# Fitting a minibinder to a mixed polar and nonpolar sheet

An exposed β-sheet poses several chemical problems at once. Its edge offers backbone groups that need hydrogen-bond partners, its face carries nonpolar side chains, and the charged residues around it give up their water only at a cost. Here the sheet belongs to biotin-[acetyl-CoA-carboxylase] ligase from *Ichthyobacterium seriolicida*, and the binder has 64 residues. All structures and binding effects described are computed, not measured.

Target sequence: MVRDEYLQEWSVVRADYQSQGKGQMSNKWLSDPYKNLLCSILLKPNFLNIGSQFMLNMVVSLGIFKSLSQYVDNVKIKWPNDIYVNSKKIGGILIENTCVSKKITSSIVGIGINVNQEKFDNSLRATSIKKETNTNLDLEFFLEDILSHIRAYYNRLCKSDTLNIYQEYEDSLFQIGENKLYKTPDGDVFSGCIKGIDTSGRLKINTDAGSTLTFSNKEVIFIL

Starting binder: MRFDIFTPRRDGDIVRVSVSSTEPSSEEEKDEALERFLASLAAQGYRPDEELRRFVDSFFRRFR

Folding the sequences together gives this model.
């Protein structure tokens, strides 16, 4: 065999559960033995500097947001990496970048979406498409749908449609414009209103005391 | 459990590679699963370079 192939952009790896035969309880598996979508996508966004890396988070989050909104009401992006339906998590992303000379040469985009799972630990604030809609969804079809939406936003980013992407992201933020409670890791509780994100992807909150604070990941905790 | 990779070729075709494995529960089992997946990709002509290894390894780390 010739060993000259390289992974191309948009390569996808996913878990795929092999179905055994059907039994009485396996009738619940009529559409798919998998319950949730777990995959990674390889991107090669060499048009981005590392300083703009949060643009990838926005593109991926918006793609998932648009795909889910076709099935479920009240989808929001919970900064920085989660997708919520109302006050419950339906999915999350994790992006790992590799850089050379401050350019992003590859990105591994990990995605997990609760699709057909019905039961969650009571201590988890989690939901799924199945819990919200009482329907099963084909995981392969849903993966293709998500990829299509992410690709559309990624292409817009490549064509420098940055301000519109930024605005769409802020408009989709969980608790944008709402006065809510937040906590620092030190335990200090404050109230304020999310105003958006800054150019590096930090969360901006106007506090009731009148100041605007910016937070990196893990510097602020949502009180749900 | 089965794992799939879908990858475009330079000519536009999509190649699907599938690997069967038990769900790994230890770092040794994860390393073995990774090497089996890389071997299956190599059998399909994919060079086992650092990028391919990192892509597959990153995915398996998400299983804990």
């Amino acid at each position: 065999m010739v060993r000259d192939e390289y992974l191309q952009e948009w390569s996808v790896v996913r878990a795929d559960y092999q179905s055994q035969g059907k039994g009485q309880m396996s009738n619940k598996w009529l559409s798919d033995p998998y319950k949730n979508l777990l995959c990674s996508i390889l991107l090669k966004p060499n048009f981005l500097n590392i300083g703009s890396q949060f643009m990838l988070n926005m593109v991926v989050s918006l793609g998932i947001f648009k795909s889910l909104s076709q099935y479920v009401d009240n989808v929001k992006i919970k900064w920085p990496n989660d997708i919520y339906v109302n006050s419950k998590k339906i999915g999350g992303i994790l992006i790992e970048n590799t850089c050379v000379s401050k350019k992003i040469t590859s990105s591994i985009v990990g995605i997990g979406i609760n699709v057909n799972q019905e039961k969650f630990d009571n201590s988890l604030r989690a939901t799924s498409i199945k819990k919200e809609t009482n329907t099963n969804l084909d995981l392969e079809f849903f993966l293709e749908d998500i990829l299509s939406h992410i690709r559309a936003y990624y292409n817009r980013l490549c064509k420098s449609d940055t301000l519109n992407i930024y605005q769409e992201y802020e408009d989709s933020l969980f608790q944008i414009g709402e006065n809510k409670l937040y906590k620092t890791p030190d335990g200090d509780v404050f109230s304020g209103c999310i105003k958006g994100i800054d150019t590096s992807g930090r969360l901006k909150i106007n506090t009731d005391a009148g100041s605007t604070l910016t937070f990196s990941n893990k510097e602020v905790i949502f009180i749900l | 459990m089965r794992f799939d990779i879908f990858t475009p070729r330079r000519d536009g075709d999509i190649v699907r590679v599938s690997v069967s494995s038990t769900e790994p529960s230890s770092e040794e089992e994860k390393d073995e699963a990774l090497e089996r997946f890389l071997a299956s990709l190599a059998a399909q002509g994919y060079r086992p370079d650092e990028e391919l290894r990192r892509f597959v390894d990153s995915f398996f780390r998400r299983f804990r």

The binder's first strand pairs with target Val12, Arg14 and Asp16, its second helix lies across the sheet, and a loop meets target Glu5. Every swap is made in the binder. Each variant is built on and compared with the current lead, initially the starting design, and its swaps are discarded unless stated otherwise.

## p.Arg2His + p.Arg47Phe

Binder Arg2, in the first strand, pairs with the backbone of target Asp16 and rests against Asp16 and Gln18. The binder's loop residue Arg47 makes a backbone hydrogen bond with target Glu5. Modelled against the target, this variant shows a large loss in affinity.

His2 keeps the pairing without the packing, while both Phe47 and binder Gly45 lose their bonds to target Glu5. A loosened loop may contribute to the loss.

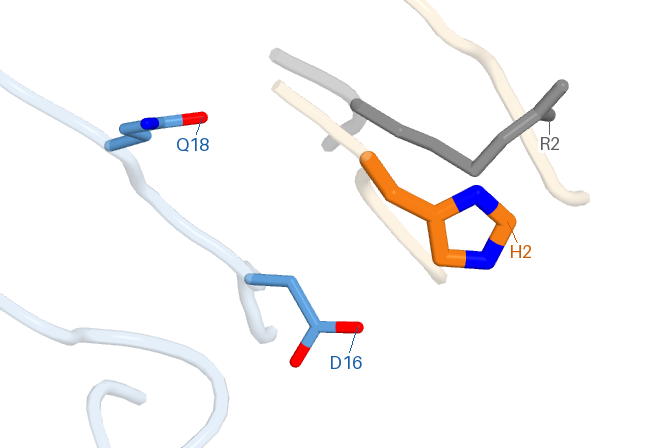
p.Arg2His beside target Asp16 and Gln18, with the old side chain gray, the new one orange and target residues blue. Throughout, dashed lines are the polar contacts of just the one model drawn; the description keeps to bonds found in a majority of the models.

## p.Arg16Tyr + p.Ala42Asp

Binder Arg16, in the second strand, sits near the like charge of target Arg14, while Ala42 in the binder's first helix has no lasting contact. The prediction is that this is probably a worse binder.

Neither new residue engages the target, and binder Gly45 and Tyr46 lose contact with target Glu5. That disturbance may outweigh any relief from repulsion.

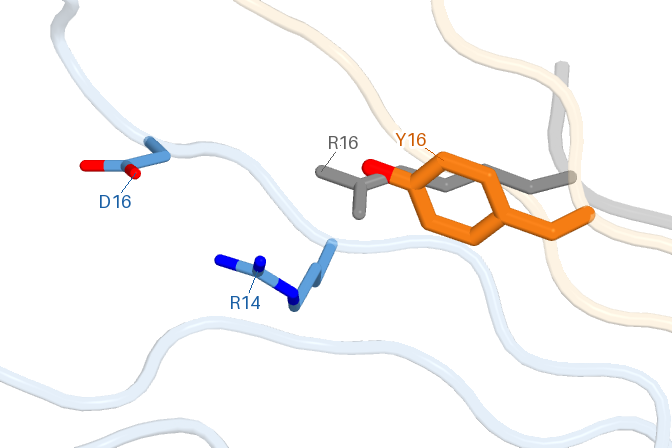
p.Arg16Tyr near target Arg14 and Asp16.

## p.Ala42Glu + p.Phe59Lys

Binder Ala42 lies outside the interface, whereas Phe59, in the second helix, covers target Val13, Arg14, Ala15, Leu38 and Cys39. These swaps are predicted to render the binder far less potent at binding than the current lead.

Glu42 finds no partner. Lys59 reaches target Leu38, Cys39 and Ser40 but leaves the Val13 strand. Placing a charge on this largely nonpolar patch is probably costly.

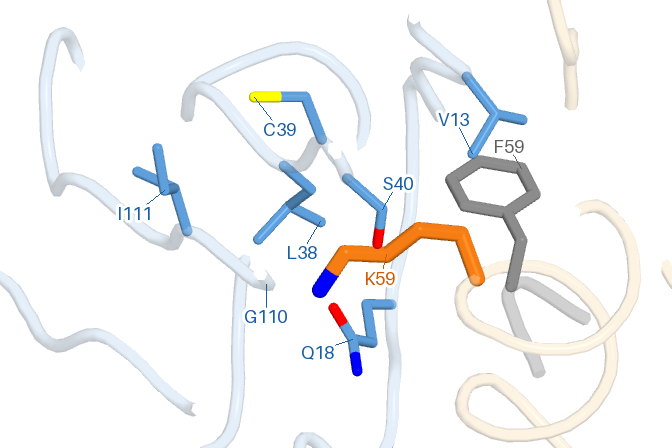
p.Phe59Lys among target Val13, Leu38, Cys39 and Ser40, with the old binder overlaid on the new pose.

## p.Arg10Phe + p.Phe59Val

The binder's loop residue Arg10 only grazes the target loop around Glu5, while binder Phe59 spans two target strands. The computed outcome is a binder likely looser than the current lead.

Phe10 makes no stable contact, and Val59 retains only target Val13 and Cys39. Valine is nonpolar but may be too small to replace the ring.

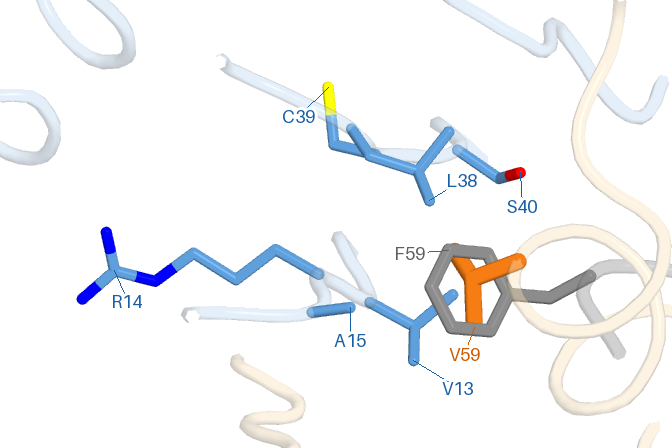
p.Phe59Val against target Val13, Arg14, Ala15, Leu38 and Cys39.

## p.Phe3Tyr + p.Arg9Pro

In the binder's first strand, Phe3 rests on target Ala15, and Arg9 forms a salt bridge with target Glu5. When binding is examined, the predicted result is a loss relative to the current lead.

Tyr3 still meets target Ala15, but Pro9 loses the bridge, and neighboring contacts with target Leu7 and Gln8 disappear. Proline's constrained backbone may distort this end of the strand.

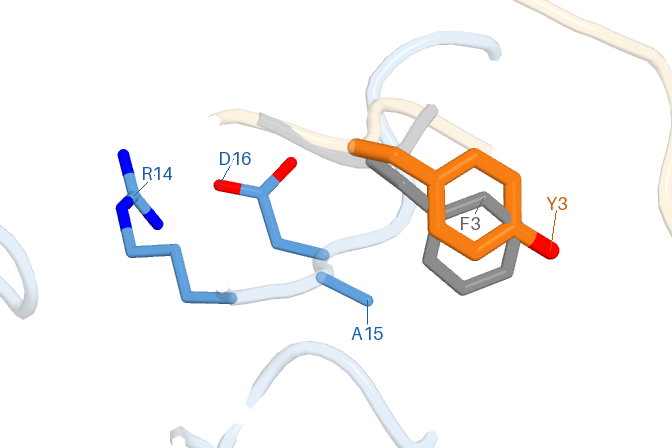
p.Phe3Tyr beside target Arg14, Ala15 and Asp16.

## p.Phe6Leu + p.Tyr46Phe

Binder Phe6 pairs with the backbone of target Val12 and leans on target Arg14. The binder's loop residue Tyr46 touches target Glu5, Tyr6 and Leu7. Modelled against the target, the variant gains affinity and becomes the current lead.

Leu6 preserves both contacts, and Phe46 keeps target Glu5 and Tyr6. Elsewhere, binder Arg10 gains a hydrogen bond to target Glu5, and binder Asp11 a salt bridge to target Arg3. The smaller side chains may let the binder settle better, though neither swap can be credited alone.

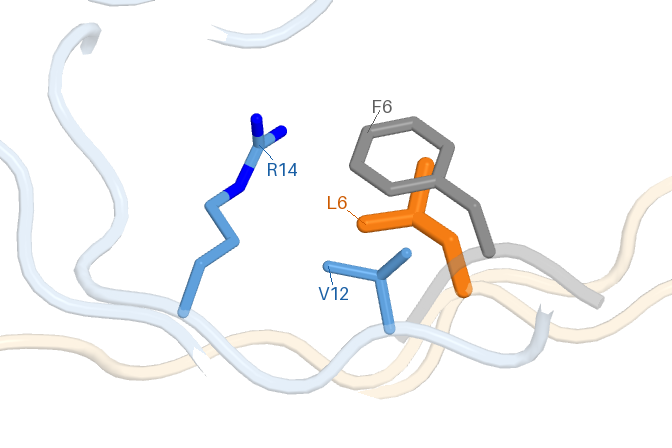
p.Phe6Leu beside target Val12 and Arg14.

## p.Met1Val + p.Gln44Glu

Met1, at the start of the binder's first strand, now lies against target Pro33 and Tyr34. Binder Gln44, in the first helix, brushes target Arg3. By prediction, this is probably a weaker binder.

Val1 meets target Tyr17 instead, Glu44 has no partner, and the salt bridge to target Arg3 is lost. Valine may lack the reach of methionine.

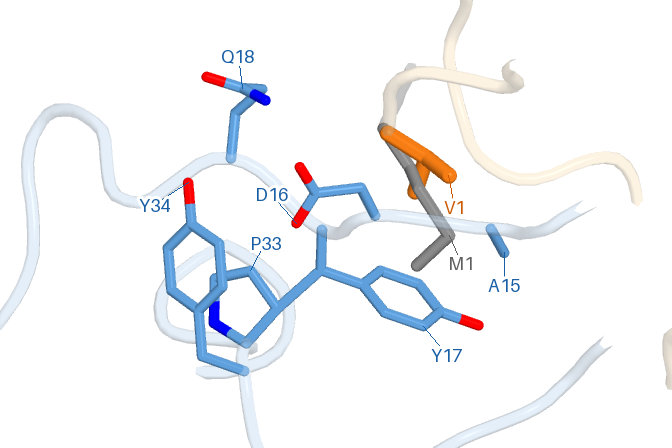
p.Met1Val with target Tyr17, Pro33 and Tyr34.

## p.Asp4Asn + p.Leu6Asn

Binder Asp4 holds target Arg14 through both backbone pairing and a salt bridge, close to the like charge of target Asp16. Binder Leu6 leans on the same arginine. The swaps are expected to make binding less potent than in the current lead.

Both asparagines maintain strand pairing, but the bridge and the packing on target Arg14 vanish. This suggests that side chains add a grip that backbone bonds alone cannot supply.

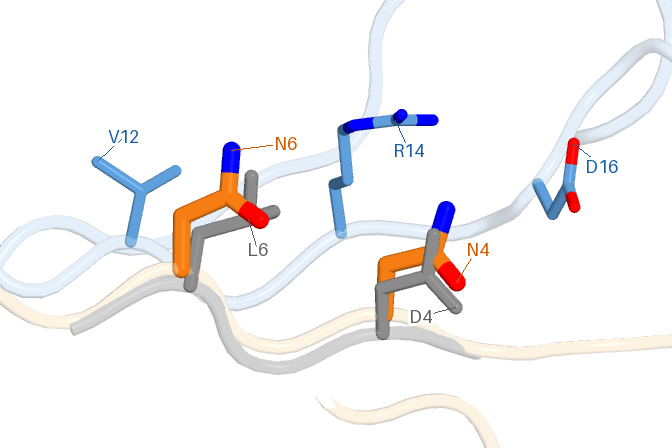
p.Asp4Asn + p.Leu6Asn opposite target Val12, Arg14 and Asp16.

## p.Met1Ile + p.Thr7Gln

Binder Met1 touches target Pro33 and Tyr34. Further along the strand, Thr7 contacts target Leu7 and hydrogen-bonds to target Ser11. The modelled variant likely holds more loosely than the current lead.

Ile1 makes only glancing contacts. Gln7 adds hydrogen bonds to target Glu5, Tyr6 and Gln8, but binder Leu6 slips off target Arg14. Exposed hydrogen bonds compete with water and may not repay the lost packing.

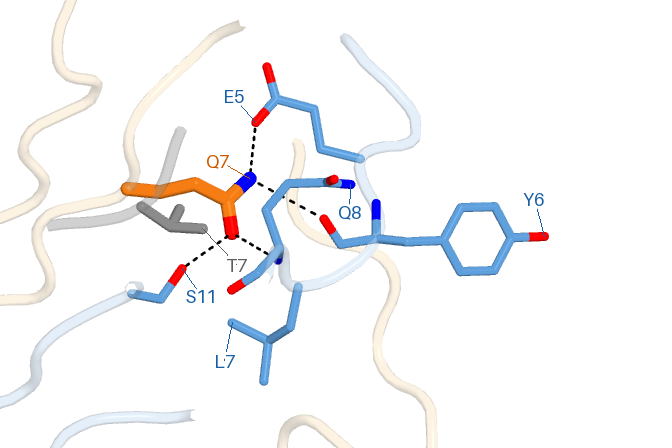
p.Thr7Gln among target Glu5, Tyr6, Leu7, Gln8 and Ser11.

## p.Asp11Ser + p.Ser58Tyr

The binder's loop residue Asp11 bridges to target Arg3. Ser58, in its second helix, hydrogen-bonds to target Glu96 and touches target Ile108. For binding, the predicted result is a large loss relative to the current lead.

Ser11 gives up the bridge. Tyr58 lies against target Glu96 and Ile108 and bonds to the backbone of target Leu94 instead. The lost charge pair, the added bulk or both could be responsible.

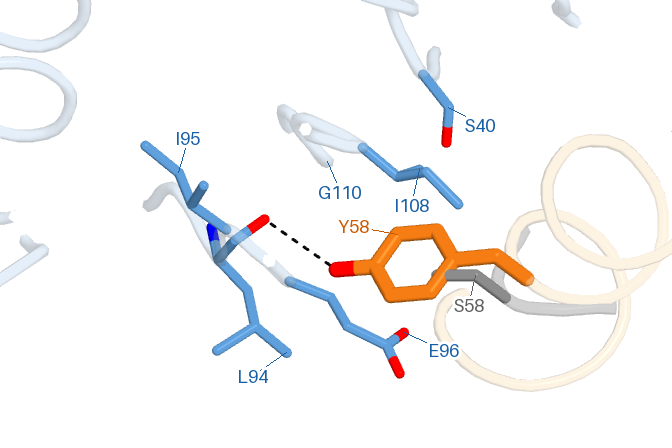
p.Ser58Tyr near target Leu94, Glu96 and Ile108.

## p.Pro8Arg + p.Glu51Leu

Binder Pro8, in the first strand, rests on target Gln8. Binder Glu51, in the second helix, touches target Leu42 and forms a salt bridge with target Lys44. Set against the target, this variant shows a predicted gain in affinity, and both swaps join the current lead.

Arg8 only skims the target. Leu51 stays on target Leu42 without the bridge, and binder Arg9 loses its own bridge to target Glu5. The contacts do not readily explain the gain. Leucine may suit its nonpolar neighbor better, or removing proline may ease the strand.

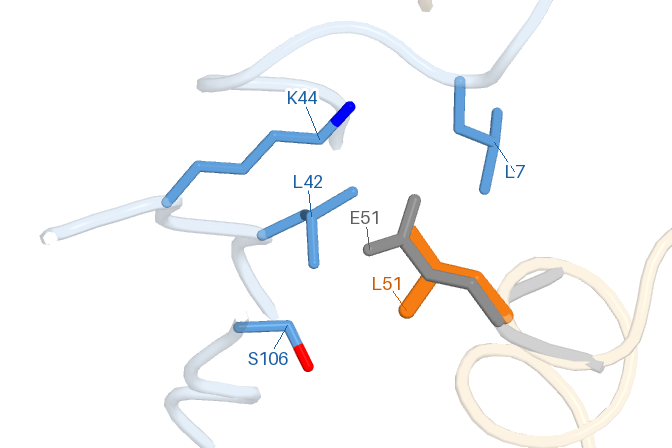
p.Glu51Leu beside target Leu7, Leu42 and Lys44.

## p.Arg62Met + p.Phe63Val

Binder Arg62, at the end of the second helix, lies on target Leu38, Gly110 and Ile111. It also hydrogen-bonds to target Ser40 and the backbones of target Cys39 and Ile111. Binder Phe63 touches target Leu38. The calculation marks this as probably a worse binder.

Met62 preserves the packing but none of the hydrogen bonds, and Val63 loses contact. Either deficit could weaken this end of the interface.

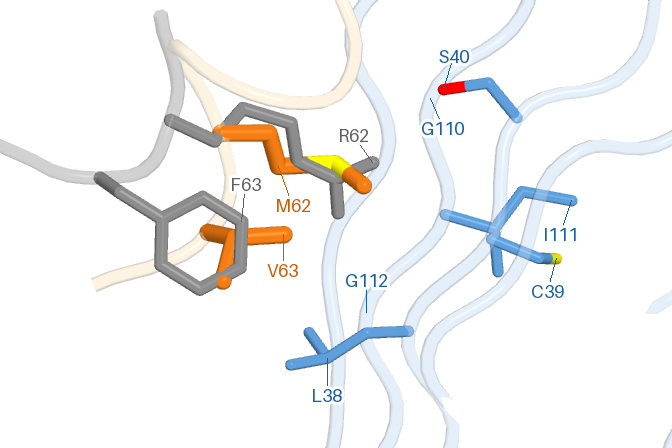
p.Arg62Met + p.Phe63Val near target Leu38, Cys39, Ser40 and Ile111.

## p.Phe46His + p.Arg54Leu

Binder Phe46 rests against target Glu5 and Tyr6. Binder Arg54, in the second helix, hydrogen-bonds to target Thr98 and lies on target Ile108. The pair is predicted to leave the binder far less potent at binding than the current lead.

His46 bonds to target Tyr6 but leaves Glu5, and Leu54 keeps only target Ile108. Weaker anchoring at two separate places may explain the size of the loss.

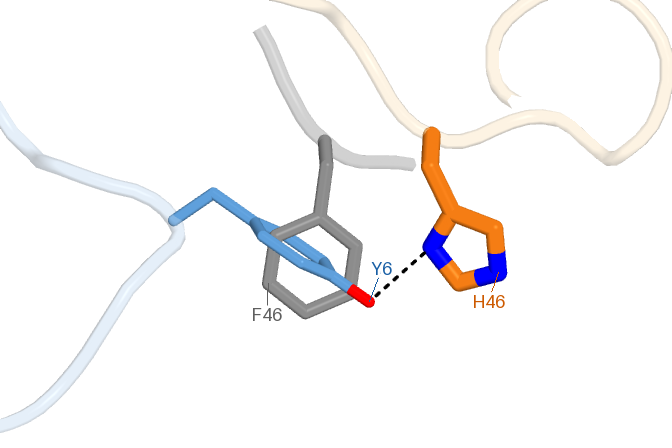
p.Phe46His beside target Tyr6, with the old binder overlaid on the new pose.

## p.Leu52Met + p.Arg62Met

In the binder's second helix, Leu52 touches target Leu7, and Arg62 bonds to target Cys39, Ser40 and Ile111. The predicted outcome is a binder likely looser than the current lead.

Met52 keeps its contact, whereas Met62 meets only target Leu38 and Gly110. Since binder Phe63 is unchanged here, suspicion falls more firmly on the missing arginine hydrogen bonds.

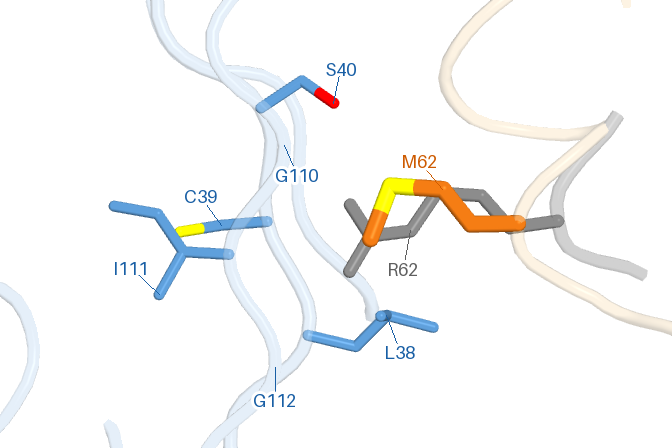
p.Arg62Met with target Leu38, Ser40, Gly110 and Ile111.

## p.Asp4Arg + p.Phe59Met

Binder Asp4 pairs its charge with target Arg14, and binder Phe59 covers target Val13, Arg14, Leu38 and Cys39. When binding is computed, the result is a large loss relative to the current lead.

Arg4 bridges to target Asp16 and Glu140 but puts a positive charge beside target Arg14. Met59 touches the same residues as the ring did. Repulsion, a less snug fit from the flexible methionine, or both may outweigh the new bridges.

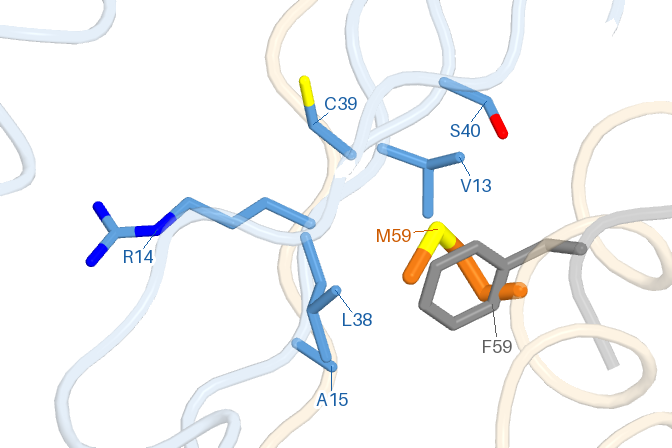
p.Phe59Met against target Val13, Arg14, Leu38 and Cys39.

## p.Phe3Tyr + p.Arg62Met

Binder Phe3 sits on target Ala15, while binder Arg62 links target Cys39, Ser40 and Ile111. Modelled against the target, the variant loses affinity.

Tyr3 keeps its contact, and Met62 again packs without hydrogen bonding. The recurring pattern suggests that arginine's polar tip matters, although the tyrosine may also carry a cost.

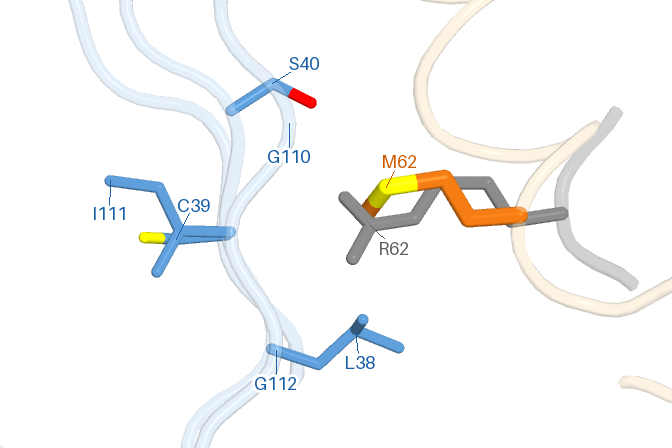
p.Arg62Met beside target Leu38, Cys39, Ser40 and Gly110.

## p.Leu6Phe + p.Arg8Ile

Binder Leu6 pairs with target Val12 and leans on target Arg14, while binder Arg8 lightly brushes target Tyr6 and Gln8. The prediction points to a much worse binder.

The pose changes, with Ile8 now pairing with target Arg14 and Asp16, formerly the partners of binder Asp4 and Arg2. Phe6 fits the original pose in the starting design, so the strand-favoring isoleucine, alone or with Phe6, may encourage the shift in register.

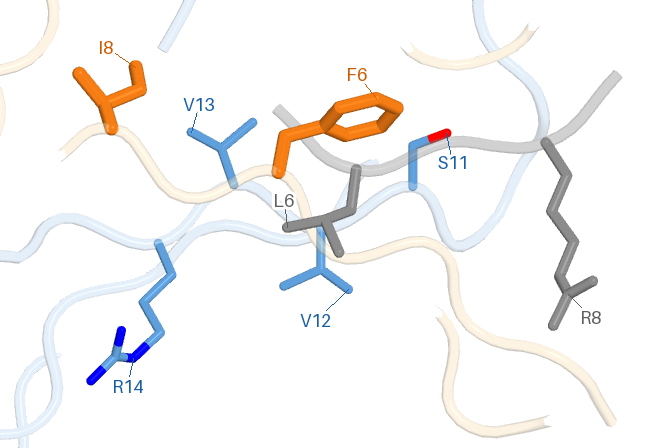
p.Leu6Phe + p.Arg8Ile along target Ser11, Val12, Val13 and Arg14.

## p.Phe46Met + p.Arg62Tyr

Binder Phe46 contacts target Glu5 and Tyr6, and binder Arg62 bonds to target Cys39, Ser40 and Ile111. These swaps are expected to make binding far less potent than in the current lead.

Met46 moves to target Leu7, and Tyr62 abandons the arginine's site for target Leu94. A rigid ring with one hydroxyl probably cannot reproduce arginine's spread of hydrogen-bond donors.

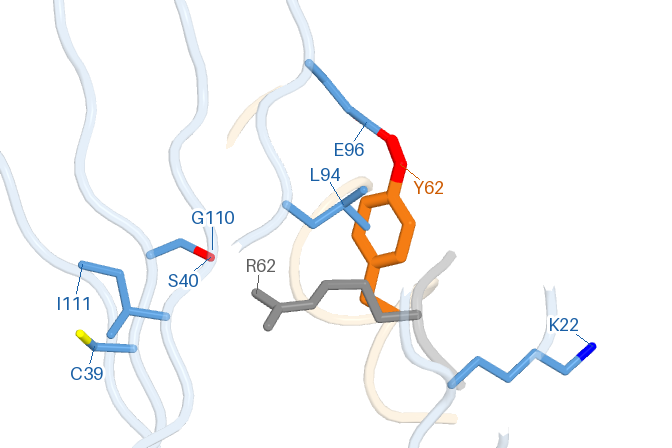
p.Arg62Tyr with target Cys39, Ser40, Leu94 and Ile111.

## The resulting design

The best design carries p.Phe6Leu + p.Pro8Arg + p.Tyr46Phe + p.Glu51Leu. It is predicted to bind far better than the starting design, and its interface is modelled with confidence.

Final binder: MRFDILTRRRDGDIVRVSVSSTEPSSEEEKDEALERFLASLAAQGFRPDELLRRFVDSFFRRFR

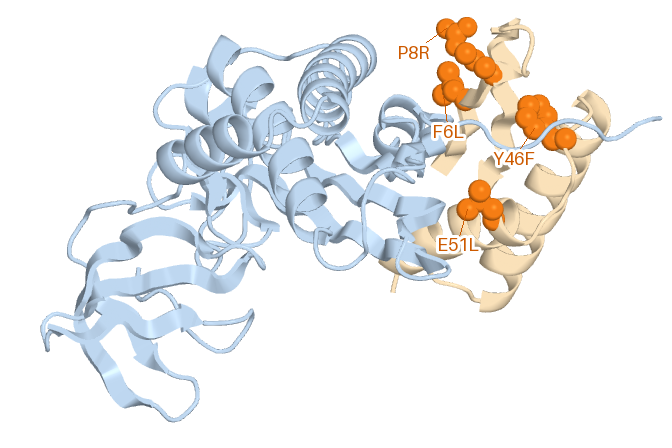
The whole final complex, with the target pale blue, the binder pale orange and side chains that differ from the start as orange spheres.

## What this target wants

Because the swaps come in pairs, preferences at single positions remain inferences. Along the sheet's edge, the predictions favor a binder strand paired through positions 2, 4 and 6, with acidic Asp4 and nonpolar Leu6 attending target Arg14. At the target's Glu5 loop, they favor backbone bonds from binder Gly45 and Arg47, with the nonpolar ring of Phe46 between them.

Across the sheet's face, they favor large aromatic side chains at binder Phe55, which is never varied, and Phe59, with leucines at 51 and 52. Polar binder residues border this patch: Arg54, a small Ser58, Arg61 and especially Arg62, whose tip reaches the target backbone.

The predictions disfavor variants that replace the ring at binder position 59, strip the hydrogen bonds from 62, enlarge 58, or neutralize or reverse the charge at 4. They also argue against swaps that may bend or shift the paired strand, such as proline at 9 or isoleucine at 8. They favor keeping the central contacts intact and adjusting the side chains around them.